Biochemist: What are the two sequences?

Structural biologist: The target is a thioredoxin-like protein from Haliotis, possibly a single domain: MQMLTTKAGFDQALASSAGLVVVFFTADWSGPCRMMKPEAELMATKYSNVAFFMVNVDENSDTAEKCKIEGLPTFKFYKNGTEVDSLVGASGAGFEDKITHNQ

The starting design is a 75-residue minibinder: DETERVIREIRREMERYEGSEYIEEEAEEILERYVGEYPGLEMEYRIVPEGEDWVRVHIESRRSGTTYIIRLRRR

The two are predicted to dock like this:
Amino acid sequence: MQMLTTKAGFDQALASSAGLVVVFFTADWSGPCRMMKPEAELMATKYSNVAFFMVNVDENSDTAEKCKIEGLPTFKFYKNGTEVDSLVGASGAGFEDKITHNQ
Amino acid sequence: DETERVIREIRREMERYEGSEYIEEEAEEILERYVGEYPGLEMEYRIVPEGEDWVRVHIESRRSGTTYIIRLRRR
């Protein structure tokens, strides 16, 4: 899963992806994020036609601020550069449901 | 949900002290009270300075599986 380290990189990832894009907002100090990372990696393997990216909110704070991230983990779902869904909190079943619903 | 309501109340109380040089002390006092009043939420917190102008509060609840972030101006 690719880490997006700049706001420009984030914008480019959304613009260059043809289908569903999932962005996992994470931080190294968040226990729930550490628990969800393996689940997110499994989903990236399982749904190979969905583009998965990560944003570390400390290392790419411009992106986190623009996306108004106030809870972690946060998963944002995009189609055609537009947010279509979101999920806050460590829920593996909730995450997969959101992927399948928005595919 | 109860956790999100409690976090909103914490945020609202902390916002009353934005601009105060004592914002970190007031934030800790607020957090200690809510942790005591809501033991079932299993909250832990950390207060982190962000330069001279901001304070960031992290609240992690094992019940909600979420780490909440509150940014407060110190001025």

Biochemist: Where does it sit?

Structural biologist: The structures and outcomes here are all computed, judged at the modelled interface rather than measured. The binder's third strand and the preceding loop pair with the backbone of target E70, L72 and A90. Binder H58, T67 and I69 lie against target W29, while binder R11 and R56 form salt bridges with target E70 and D58, respectively.

Biochemist: Can I order R46K+R71F without worrying about losing binding?

Structural biologist: No, predicted binding drops sharply, and the variant has no reliable placement on the target. Neither arginine, on the binder's first and third strands, has a stable contact to lose, so the contacts don't explain this.

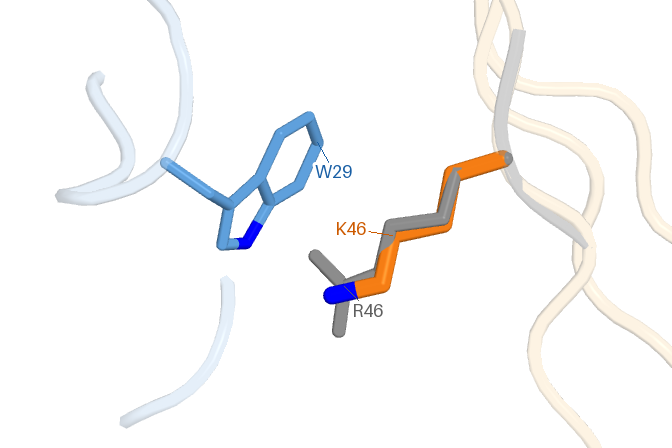
R46K near target W29, with the variant laid onto the earlier design's pose, the old side chain gray, the new one orange and the target blue. Here and below, any dashes link polar atoms that lie close in one sampled model; the text counts only contacts that most of the models share.

Biochemist: Does H58N+E60K+G65A+T67Y show enhanced affinity over the starting design?

Structural biologist: No, predicted affinity is greatly diminished, again without a trustworthy pose. All four original residues touch the target: H58 and T67 rest on its W29, T67 hydrogen-bonds to its S30, and E60 and G65 bond to its backbone. Several contacts may fail together, so no single substitution takes the blame.

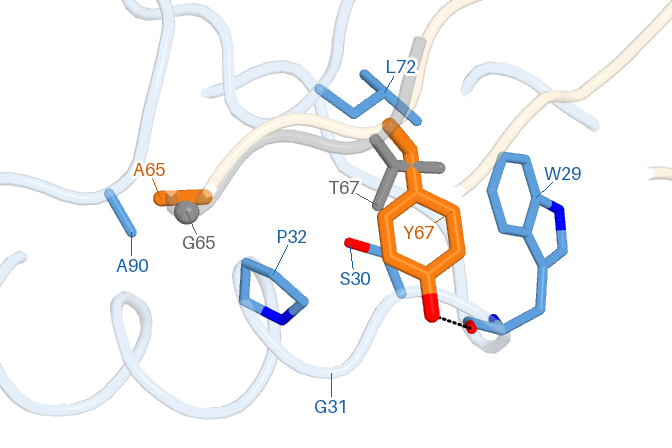
T67Y and G65A beside target W29, S30, L72 and A90.

Biochemist: Does E60F still hold onto the target as well as before?

Structural biologist: No, it is predicted to hold on far less well, with no dependable docking. On the binder's second strand, E60 touches target P32 and hydrogen-bonds to the backbone of target G31. Phenylalanine cannot make that bond, which suggests this spot needs a polar partner.

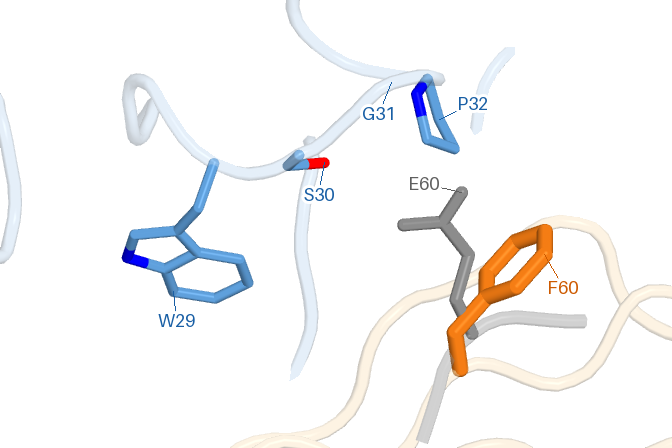
E60F beside target W29, S30, G31 and P32.

Biochemist: How does E50K+R56I+G65P+I69V look for binding?

Structural biologist: Promising: predicted binding improves, and this becomes the working design. On the first strand, K50 gains a hydrogen bond to the backbone of target D58, while I56 gives up the salt bridge to that residue and binder H58 now bonds to it. In the loop, P65 keeps the backbone bond to target A90 and also nestles against it. V69 preserves the pairing with target E70 but leaves target W29, which binder E44 and R46 now touch. Lysine plausibly suits the acidic D58 neighborhood better than glutamate, but the four share the credit.

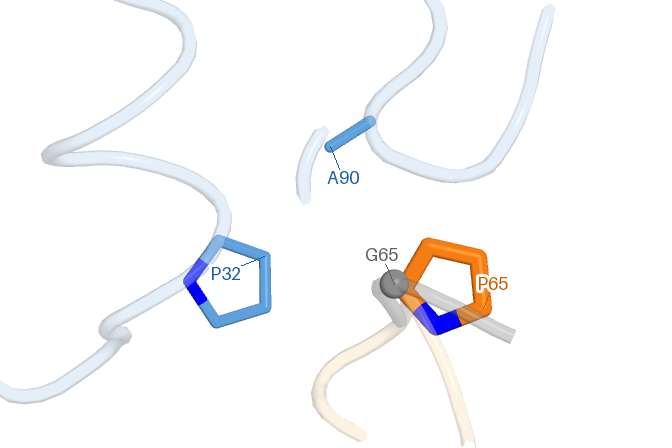
G65P beside target P32 and A90.

Biochemist: Can I order R46F+H58Q without losing binding?

Structural biologist: No, binding likely drops in the model. F46 loses the arginine's contact with target W29. Q58 still touches that tryptophan but lacks the histidine's hydrogen bond to target D58. Binder E44 and E60 also come off W29, so thinner coverage of the ring may be the cost.

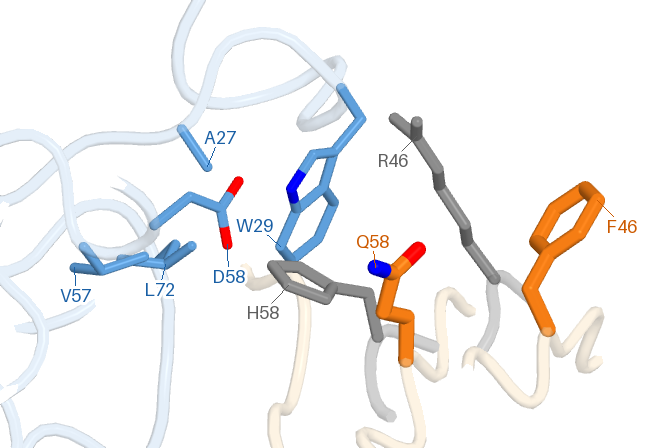
H58Q and R46F around target W29, V57 and D58.

Biochemist: Does P65M+R71P show enhanced affinity over the working design?

Structural biologist: No, computed affinity is diminished. M65 keeps its contacts with target A90 and reaches target M35. Binder R71 only grazes target V57, A64 and E65, and proline loses even that. Lacking a backbone NH, proline may also disturb the third strand, though this pair doesn't isolate it.

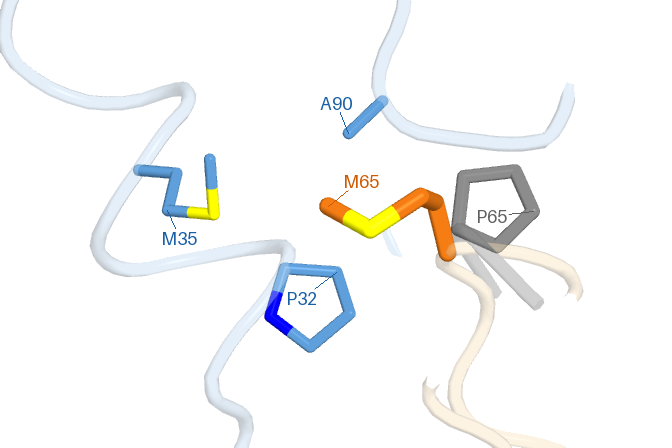
P65M beside target P32, M35 and A90.

Biochemist: Does R71F alone hold onto the target as well as before?

Structural biologist: Yes, and far better by prediction, so it joins the working design. Where arginine merely brushes the surface, F71 settles against target A64, E65 and I69, and binder W54 gains contact with target E65. The ring probably covers a nonpolar patch that includes the glutamate's carbon stem. The same substitution is in the poorly predicted R46K+R71F variant, so its benefit apparently depends on the surrounding sequence.

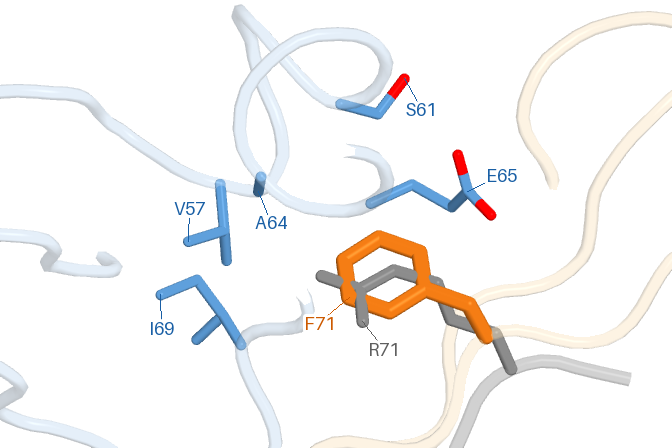
R71F beside target V57, S61, A64, E65 and I69.

Biochemist: How does P65M look on its own?

Structural biologist: Unremarkable, with predicted binding essentially unchanged, so P65 stays. Methionine retains the backbone bond to target A90 and adds packing on target A90 and M35, to no evident benefit. That points to R71P as the problem in the earlier pair, although the background differs.

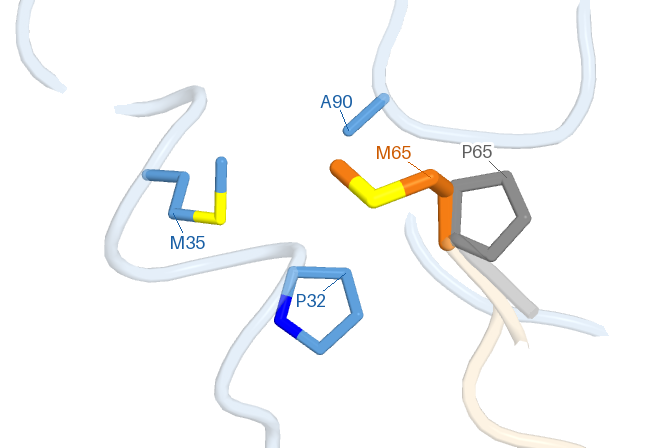
P65M next to target P32, M35 and A90.

Biochemist: Can I order Y45W+E60L without worrying about binding?

Structural biologist: No, binding is expected to drop. Binder position 45 only skims target W29 with either ring. L60 lies against target W29 and P32 but cannot make the glutamate's hydrogen bond to target G31. As with E60F, a nonpolar side chain seems a poor replacement for that bond.

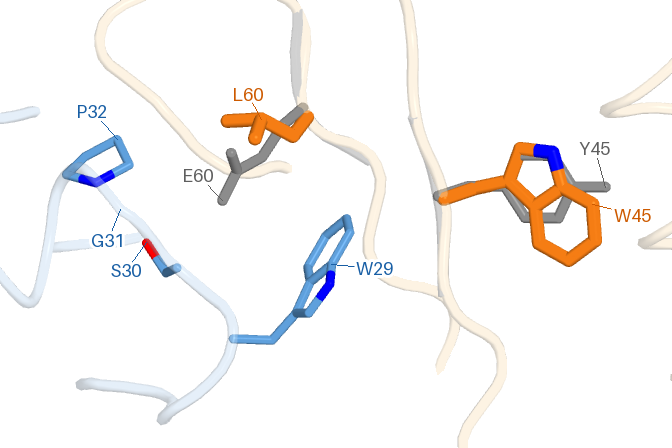
E60L and Y45W near target W29, G31 and P32.

Biochemist: Does R46K+W54L show enhanced affinity?

Structural biologist: Yes, predicted affinity is enhanced, and both enter the working design. K46 still rests on target W29, and L54, on the second strand, still rests on target E65. What is new is a salt bridge from binder R73 to that glutamate. The smaller leucine may make room for it, but neither substitution is isolated here.

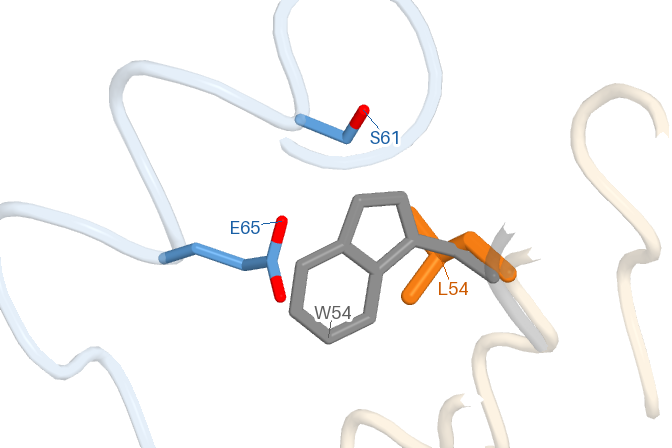
W54L beside target S61 and E65.

Biochemist: Does Y45A+E60P+P65W+Y68I hold on as well as before?

Structural biologist: No, its modelled hold is much weaker. Binder positions 45 and 68 remain marginal to the interface. P60 loses the bond to target G31. W65 spreads over target P32, M35 and A90 but loses the backbone bond to A90, and binder T66 and T67 shed some packing. Added bulk apparently cannot make up for a loop pulled out of place.

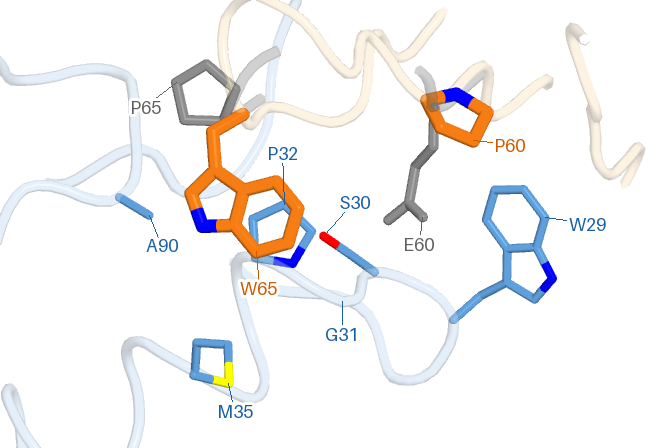
P65W and E60P beside target W29, G31, P32, M35 and A90.

Biochemist: How does R11N+K50E+I56H+F71Q look?

Structural biologist: Poor; predicted binding deteriorates badly. On the binder's helix, N11 loses contact with target E70. E50 gives up the lysine's hydrogen bond and puts a negative charge near target D58, although H56 gains a bond there and touches target S61. Q71 keeps target E65 but leaves target A64. Charge repulsion and lost nonpolar packing could both contribute.

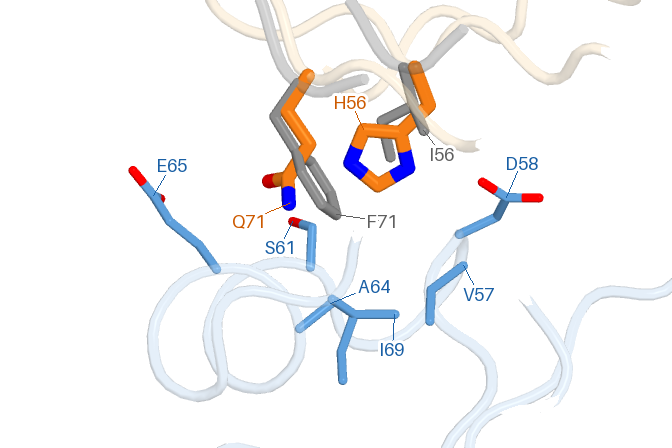
F71Q and I56H among target D58, S61, A64 and E65.

Biochemist: Can I order E44R without losing binding?

Structural biologist: Yes, predicted binding holds steady, and the working design keeps E44. Both side chains lean on target W29, though arginine brings a like charge near target R34. This first-strand contact probably relies more on the carbon chain than on the charge.

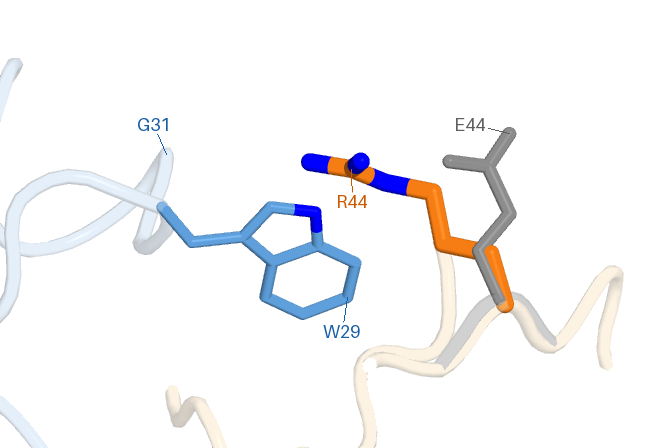
E44R beside target W29 and G31.

Biochemist: Does T66V+T67L show enhanced affinity?

Structural biologist: No, computed affinity is greatly diminished. In the binder's loop, V66 adds contact with target V88, and L67 packs on target L72 while keeping the backbone bond to it. But leucine has no hydroxyl, so the hydrogen bond to target S30 goes, and binder E60 loses its bond to target G31. This polar network seems to be worth more than the extra packing.

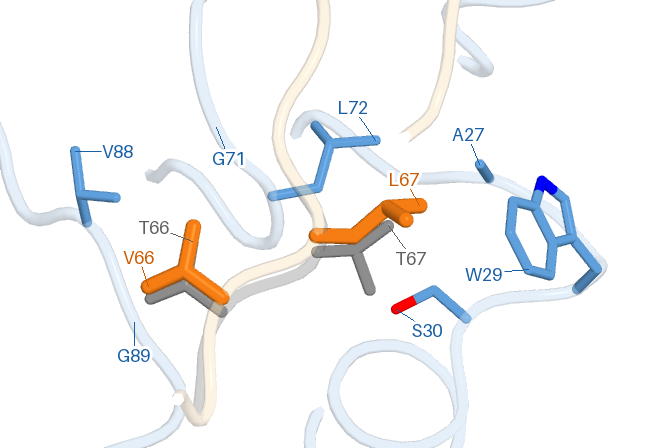
T67L and T66V among target W29, S30, G71, L72 and V88.

Biochemist: Does K46S+H58E+Y68W+F71R hold onto the target as well?

Structural biologist: No, far less well in the prediction. S46 still touches target W29, and W68 stays peripheral. E58 replaces the histidine's hydrogen bond to target D58 with a like charge, a probable penalty. R71 keeps contact with target A64 and E65 and bonds to the backbone of target I69, but the earlier R71F result suggests phenylalanine suits this patch better.

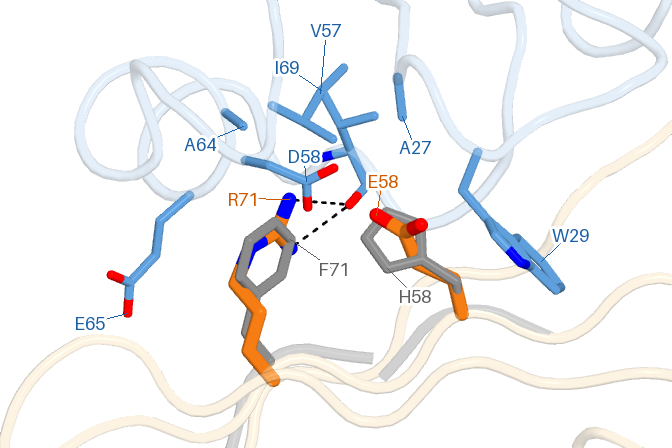
F71R and H58E among target W29, D58, A64, E65 and I69.

Biochemist: How does L54V+T67G+F71I+R73I look for binding?

Structural biologist: Poor; modelled binding falls steeply. I71 still covers target A64 and E65, but V54 no longer reaches that glutamate and I73 cannot form the salt bridge to it. G67 keeps only the backbone bond to target L72, giving up its contacts with target W29 and S30. Losses at both ends of the interface probably add up.

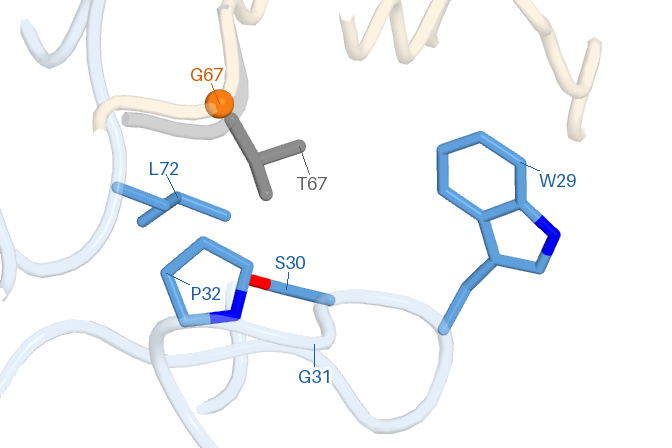
T67G beside target W29, S30 and L72.

Biochemist: Which design comes out best overall?

Structural biologist: The one carrying R46K+E50K+W54L+R56I+G65P+I69V+R71F. It has a confidently modelled interface and is predicted to bind far better than the start: DETERVIREIRREMERYEGSEYIEEEAEEILERYVGEYPGLEMEYKIVPKGEDLVIVHIESRRSPTTYVIFLRRR

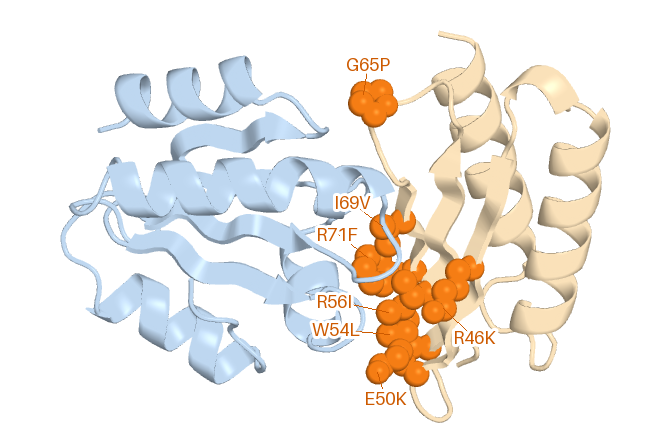
The whole final complex, with the target pale blue, the binder pale orange and the side chains that differ from the start as orange spheres.

Biochemist: So what does this target want from a binder?

Structural biologist: The predictions favor backbone pairing from binder positions 65, 67 and 69 to target A90, L72 and E70, with proline or methionine at 65. They favor surrounding target W29 with binder residues 44, 46, 58, 60 and 67, keeping E60 to hydrogen-bond to target G31 and T67 to target S30. Near target D58, they favor hydrogen-bond donors such as binder K50 and H58. At target A64 and E65, they favor phenylalanine at binder 71, the clearest single gain, flanked by L54 and a positive R73.

They disfavor nonpolar replacements for binder E60 or T67, acidic side chains facing target D58, proline at binder 60 or 71 and tryptophan at binder 65. Apart from E60F, those warnings come from combined substitutions, so they are less certain.